Scientist: The target is a cytoplasmic protein from Enterobacterales, possibly one domain of it: MQGADIQRIAIEAAERLPAAESSYPFGPAHQVYKVCGKVFLLLTVLRGVPIITLKCQPQQAELHRAIYPSITAGYHMNKQHWITVYPGDALSEGLIQQLVGDSYQQVVKGIPASRRPVWVG

The starting nanobody, numbered sequentially along its chain, is: QVQLVESGGGSVQPGGSLRLSCVVSGYTFGIVYVGWFRQVPGKGLEWVSGIFIDDGITYYADSVKGRFTISQDNAKNTVYLQMNSLKPEDTAMYYCAASEFYSDGTDLTIYWGKGTQVTVSS

Computed backbone of the complex, before any changes:
């Protein structure tokens, strides 16, 4: 899976999530998605390589890094709770969609219930 | 608390050079990114250049590529913007901004300096 496809799939998945908003706090090469002010997805071009960085439960992060050569510890992020996805042949669209959804859910669970997105987002 | 102080602004002729400095002080442990932004009165804020502190990777807006160079001196907690071949359209208030992740990476905080004026007279 090419880096442009990884980022396109991740953006499409993020855009369907309630109250997800994006911005470019580090310039146009760095898109950041937030839910209720909390980061759950970063899209970066690192030395010309499109990548994504997501929050991941530590045990799942270790499993993904063991299975997928193109999944590494999170770039600039906590290495236990964040992963970075590089271009790689073993990646699927369904995996990228799952990773984005899981990151969002983990971030939302860290928000007090009264402040979480409602059905309209 | 993180504080940023820009310096090195001033007036120069077209084709001239200036070096801006951004000194980052206070509790700087979690700063991952320093960027330069500029603003012309009555216009929005424009991103100019940035550097990731841990690996030193740099980024530039197309309008400044080849003319501006961002760099760091970690021993002095300072980020520089070397501006060469300055043009009248580079005239702006220049701000540095430092970015930090908190709460296991989910909280992104941006600290801003007060700015330094750059004027390129034609």
């Amino acid at each position: 899976m090419q880096g442009a496809d990884i980022q396109r799939i991740a953006i499409e998945a993020a855009e369907r999530l309630p109250a997800a908003e994006s911005s470019y706090p580090f310039g146009p090469a760095h898109q950041v998605y937030k839910v209720c002010g909390k980061v759950f997805l970063l899209l970066t071009v690192l030395r010309g390589v499109p990548i994504i960085t997501l929050k991941c439960q530590p045990q799942q992060a270790e499993l993904h890094r063991a299975i997928y050569p193109s999944i590494t510890a999170g770039y600039h992020m906590n290495k236990q709770h964040w992963i970075t996805v590089y271009p790689g042949d073993a990646l699927s669209e369904g995996l990228i969609q799952q990773l984005v959804g899981d990151s969002y859910q983990q971030v939302v669970k860290g928000i007090p219930a009264s402040r979480r997105p409602v059905w309209v987002g | 608390q993180v504080q940023l102080v820009e310096s090195g602004g001033g007036s120069v002729q077209p084709g001239g050079s200036l070096r801006l400095s951004c000194v980052v002080s206070g509790y700087t442990f979690g700063i991952v990114y320093v960027g330069w932004f500029r603003q012309v009165p009555g216009k929005g804020l424009e991103w100019v250049s940035g550097i990731f502190i841990d690996d030193g990777i740099t980024y530039y807006a197309d309008s400044v590529k080849g003319r501006f160079t961002i760099s760091q001196d970690n021993a002095k907690n300072t980020v520089y913007l070397q501006m060469n071949s300055l043009k009248p359209e580079d005239t702006a208030m220049y701000y540095c901004a430092a970015s930090e992740f908190y709460s296991d990476g989910t909280d992104l905080t941006i600290y801003w300096g007060k700015g330094t004026q750059v004027t390129v007279s034609s």

Colleague: Every structure and outcome here comes from comparing predicted interfaces, not from measurement.

Scientist: In the first round, is Y33→S with F101→P in the binder deleterious to binding?

Colleague: Yes, it is predicted to be severely deleterious. In the parent, here the starting design, Y33 in CDR1 lies against target F26 and hydrogen-bonds to its backbone, while F101 in CDR3 touches target F26, L42 and M77. Without these rings, no reliable binding arrangement emerges, though this round cannot apportion the blame.

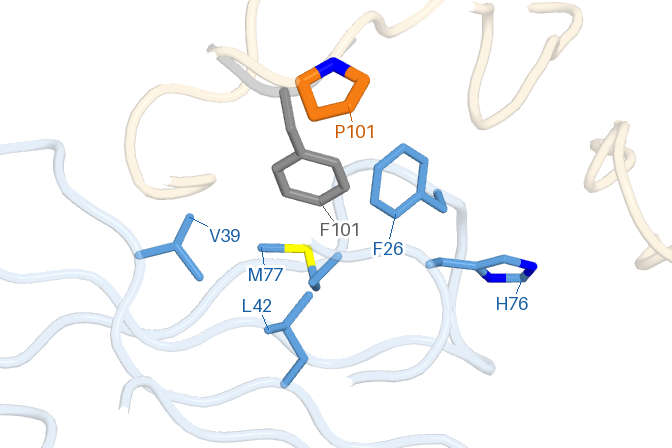
F101→P is shown near target F26, L42 and M77, with the old side chain gray, the new one orange and target residues blue. Only one of the repeated predictions is pictured each time, with dashes for its possible hydrogen bonds; the description keeps to bonds found in a majority of the models.

Scientist: Does D54→A compromise binding relative to the parent?

Colleague: No, predicted binding about matches it, and the parent stays. This CDR2 aspartate hydrogen-bonds to target H76, which alanine only grazes, so that bond appears dispensable.

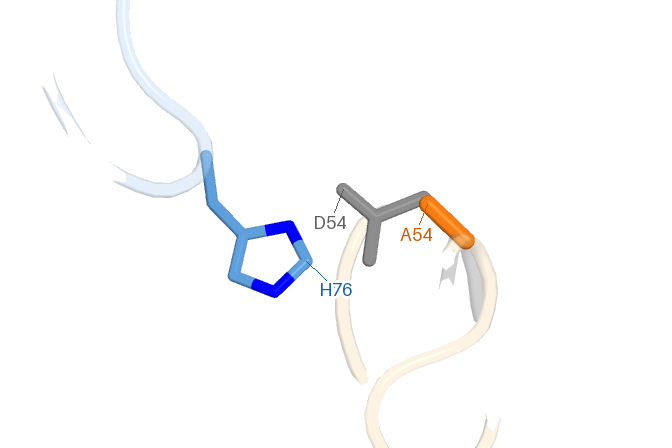
D54→A is shown beside target H76.

Scientist: I'd welcome your opinion on whether D55→S with I57→L pushes affinity up or down.

Colleague: Down, by prediction, so neither is kept. In CDR2, serine preserves the hydrogen bond to target Y75, and leucine rests on target L46 and R47 as isoleucine does. Farther away, binder D104 loses target H81 while binder T106 gains target K55. The local contacts don't explain the decline.

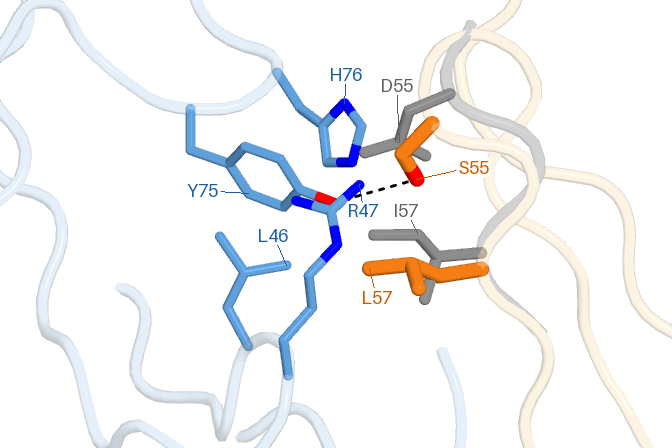
I57→L and D55→S are shown with target L46, R47, Y75 and H76.

Scientist: Is D54→A with G105→S deleterious?

Colleague: No, the pair is predicted to be advantageous and becomes the parent. G105 in CDR3 hardly reaches the target, whereas serine nestles against target M77 and W82 and hydrogen-bonds to the backbone of N78. Since D54→A alone is neutral, the serine probably supplies the gain.

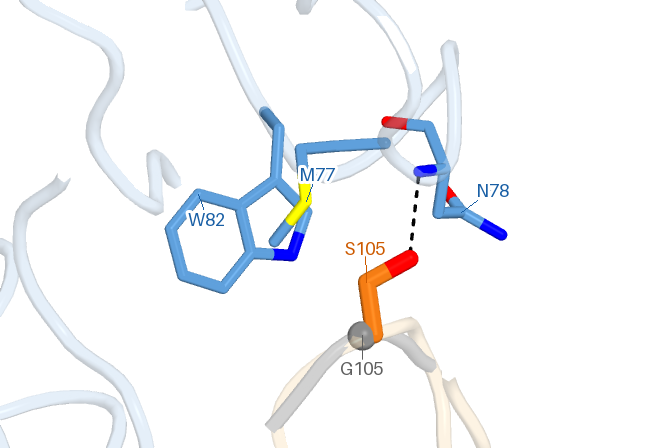
G105→S is shown with target M77, N78 and W82.

Scientist: Does Y33→S alone compromise binding?

Colleague: Yes, it greatly compromises predicted binding and is dropped. The complex has no dependable arrangement even with binder F101 intact. Serine is probably too small to replace tyrosine's cover over the hydrophobic ring of target F26.

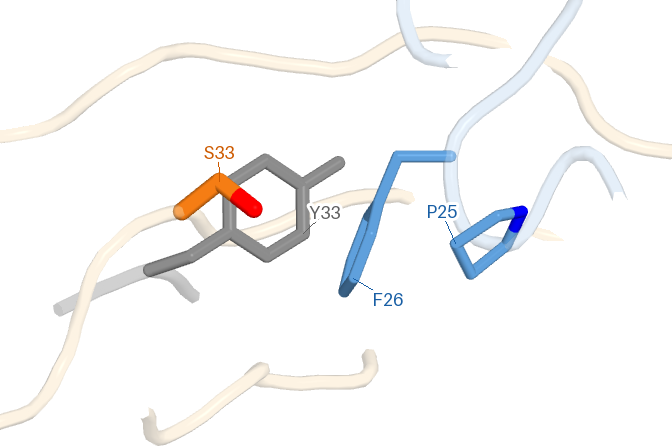
Y33→S is shown near target P25 and F26.

Scientist: Would you expect F52→L with S99→A to push affinity up or down?

Colleague: Neither direction, the predictions suggest, so the parent stands. F52 in CDR2 touches target F26, H30 and H76; leucine keeps H30 and picks up Y75. Binder residue 99, in CDR3, meets target F26 either way. Binder F101 leaves that ring as I110 reaches it, so gains and losses may balance.

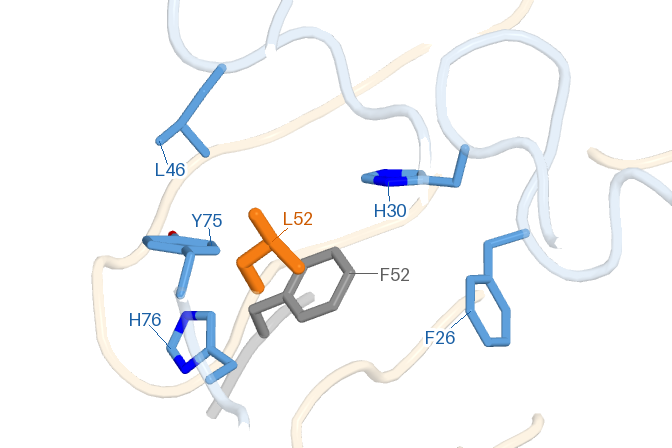
F52→L is shown with target F26, H30, Y75 and H76.

Scientist: Is S99→A by itself deleterious?

Colleague: No, it is computed to be neutral, and the parent is unchanged. Alanine sits against target F26 just as serine does. Binder Y33 loses its hydrogen bond to that residue's backbone at no apparent cost, suggesting that its bulk matters more than its hydroxyl.

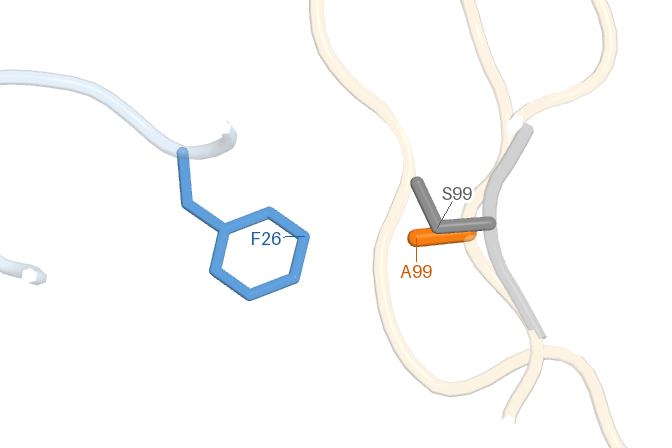
S99→A is shown beside target F26.

Scientist: Does combining Y33→F, S99→I, F101→H and L108→F compromise binding?

Colleague: Yes, predicted binding suffers badly, and the set is discarded. In the parent, all four positions surround target F26, with binder F101 also touching target M77 and binder L108 touching target P25. The variant cannot be placed with confidence. Larger residues at 99 and 108 might crowd the site, or histidine might be too polar, but no single cause is isolated.

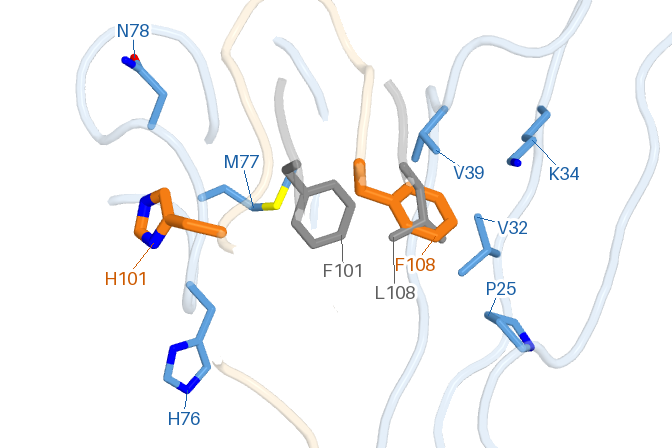
L108→F and F101→H are shown near target P25, V32, V39 and M77.

Scientist: Which way do Y33→M, F52→L, S99→A and T106→A together push affinity?

Colleague: Up, in the predictions, and all four enter the parent. Methionine lacks tyrosine's hydrogen bond but lies against target F26 and H30. Leucine trades the phenylalanine's contacts for target Y75, and A99 stays on target F26. In CDR3, A106 retains the backbone-to-backbone bond with target V39, gives up target K55, and fits against V39 and W82.

Binder F37 also reaches target F26, and binder D55 adds a hydrogen bond to target H76. Better nonpolar fit may explain the gain. The changes at 52 and 99 are neutral as a pair, which points toward 33 or 106 without singling either out.

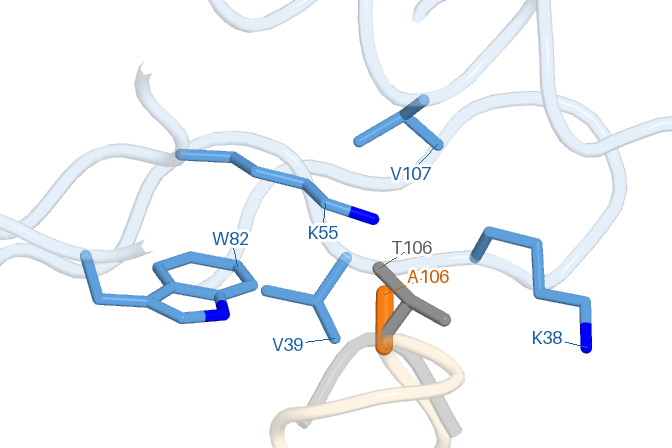
T106→A is shown with target K38, V39, K55 and W82.

Scientist: Is Y59→N with D107→K deleterious?

Colleague: Yes, it is modelled as deleterious and is not kept. Y59 in CDR2 spans target A29, H30 and V45 and hydrogen-bonds to the V45 backbone; the shorter asparagine only brushes the first two. D107 in CDR3 forms a salt bridge with target K38, whereas lysine finds no stable partner and may be repelled. Either loss could be responsible.

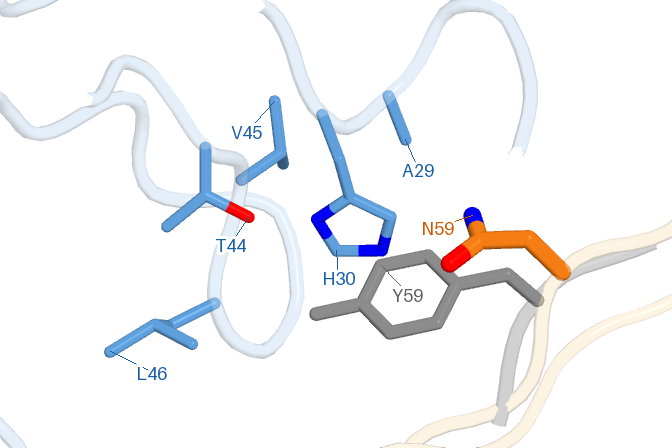
Y59→N is shown with target A29, H30 and V45.

Scientist: Do V34→M, Y59→Q, A106→L and I110→W compromise binding relative to the parent?

Colleague: Yes, drastically in the predictions, so the parent stays. There, binder V34 skims target F26, binder I110 rests on it, Y59 bonds to target V45, and A106 fits against target K38, V39 and W82. Three enlarged side chains and a lost ring could disturb that fit, but there is no trustworthy complex to show how.

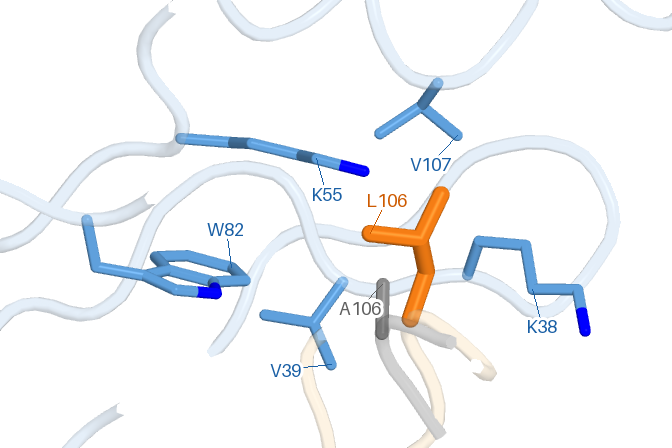
A106→L is shown near target K38, V39 and W82.

Scientist: What's your view of G35→A with S103→N: affinity up or down?

Colleague: Down, as computed, and both are left behind. Alanine in CDR1 makes fuller contact with target F26 than glycine does. Asparagine in CDR3 keeps the hydrogen bonds to target N78 and W82, but leans on M77 and N78 instead of W82. Binder Y59, F101 and D104 each lose an interaction, with target V45, L42 and N78 respectively, so the added bulk may unsettle other parts of the interface.

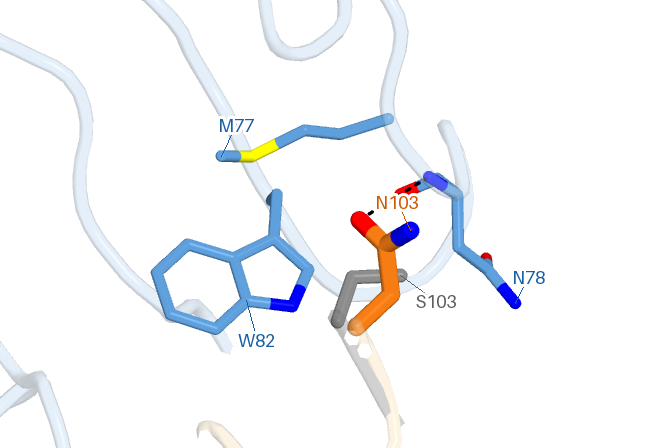
S103→N is shown with target M77, N78 and W82.

Scientist: Is D55→T deleterious to binding?

Colleague: Yes, the prediction is that it is, so aspartate stays. D55 hydrogen-bonds to target Y75 and H76, while threonine holds only Y75. Serine here also belongs to a weaker variant, which is consistent with a carboxylate suiting this spot better than a short hydroxyl side chain.

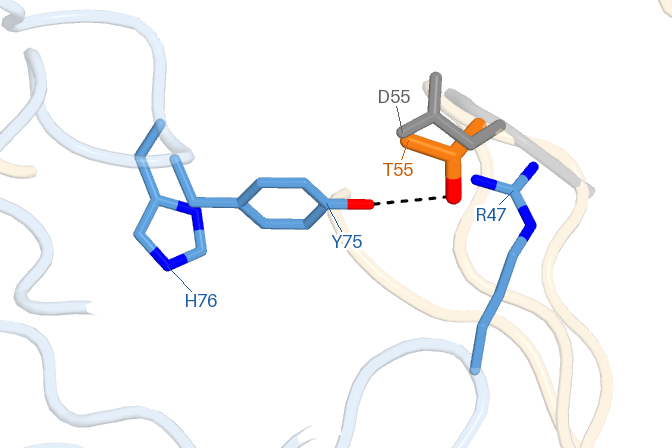
D55→T is shown with target R47, Y75 and H76.

Scientist: Does A98→F with L108→D compromise binding?

Colleague: Yes, modelled binding is far worse, and the pair is dropped. In the parent's CDR3, A98 scarcely meets target F26, and L108 now lies on target V32. No credible arrangement is found for the variant. A large ring may not fit at 98, and a charge is probably costly against valine.

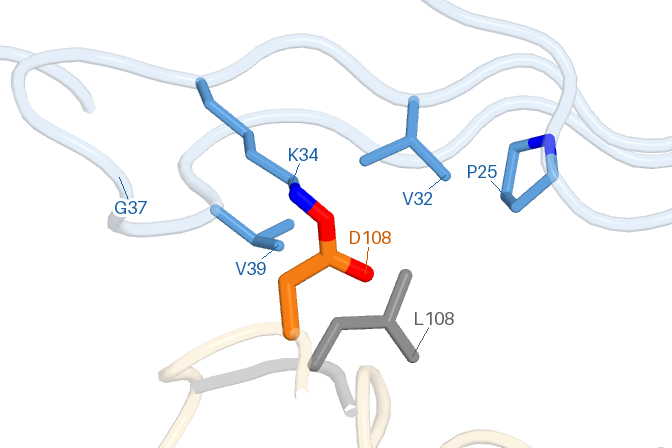
L108→D is shown near target V32, K34 and V39.

Scientist: Does L108→G move affinity up or down?

Colleague: Sharply down, by prediction, so leucine remains. Glycine loses target V32 and only grazes K34 and V39. Binder F101 also shifts from target V39 and M77 toward P25 and F26. Leucine seems to be a hydrophobic anchor that positions CDR3, and glycine's flexibility may compound its loss.

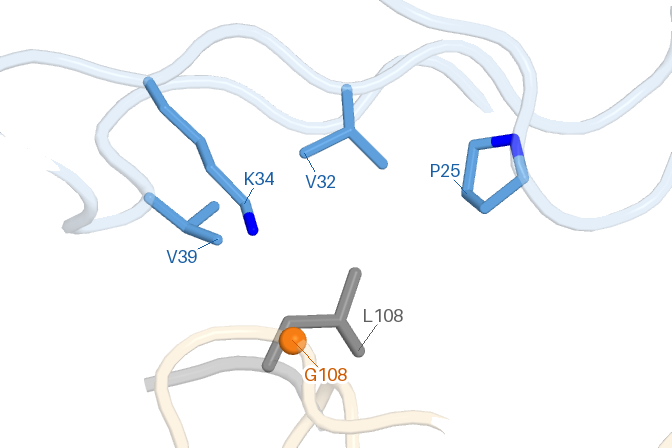
L108→G is shown with target P25, V32, K34 and V39.

Scientist: Is S103→P deleterious?

Colleague: No, it is expected to be advantageous and is carried forward. Proline gives up serine's hydrogen bond to the backbone of target N78, keeps its own backbone bond to target W82, and settles against M77, K79 and W82. Binder D104 also loses its bond to target N78. Broader packing and a stiffer loop plausibly outweigh those losses.

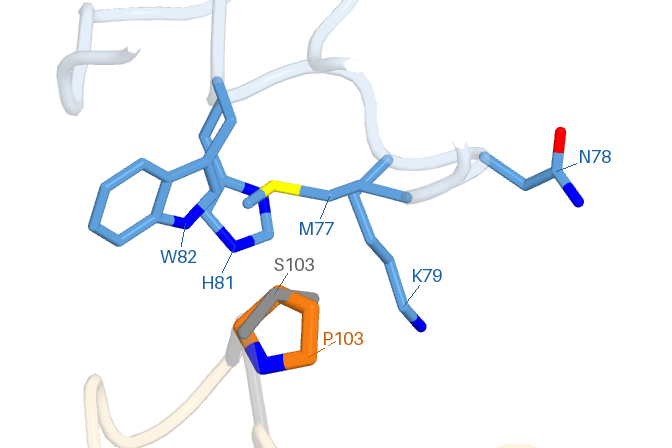
S103→P is shown with target M77, N78, K79 and W82.

Scientist: Which design is best overall?

Colleague: The one carrying Y33→M, F52→L, D54→A, S99→A, S103→P, G105→S and T106→A. It has a confidently modelled interface and is predicted to bind far better than the start: QVQLVESGGGSVQPGGSLRLSCVVSGYTFGIVMVGWFRQVPGKGLEWVSGILIADGITYYADSVKGRFTISQDNAKNTVYLQMNSLKPEDTAMYYCAAAEFYPDSADLTIYWGKGTQVTVSS

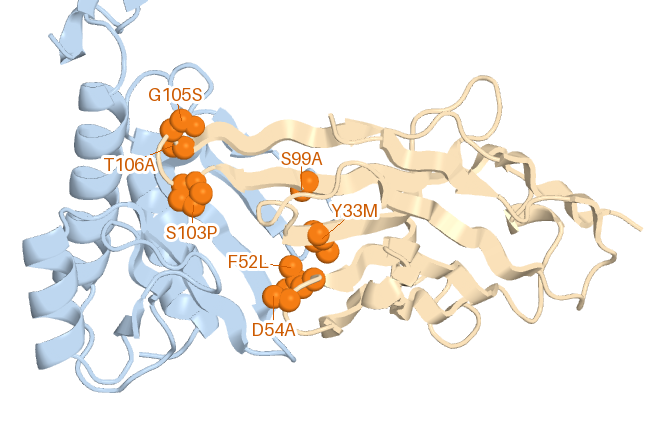
The whole final complex is shown with the target pale blue, the binder pale orange and side chains that differ from the start as orange spheres.

Scientist: What does this target want from a binder?

Colleague: The predictions favor a nonpolar enclosure for target F26, built from binder M33, F37, W47, A97, A99 and I110. Position 33 appears to need a substantial side chain, such as methionine or tyrosine, while alanine or serine serves at 99.

In CDR3, they favor leucine at 108 against target V32, and F101, P103 and A106 on the patch around target V39, M77 and W82, with backbone hydrogen bonds to V39 and W82. Serine is preferred to glycine at 105.

The favored polar contacts are binder D55 with target Y75 and H76 and, on less direct evidence, binder Y59 with the target V45 backbone and binder D107 with target K38.

The predictions argue against serine at 33, glycine at 108 and threonine at 55. More tentatively, since these changes come in groups, they discourage reversing the charge at 107 or adding several bulky residues around target F26.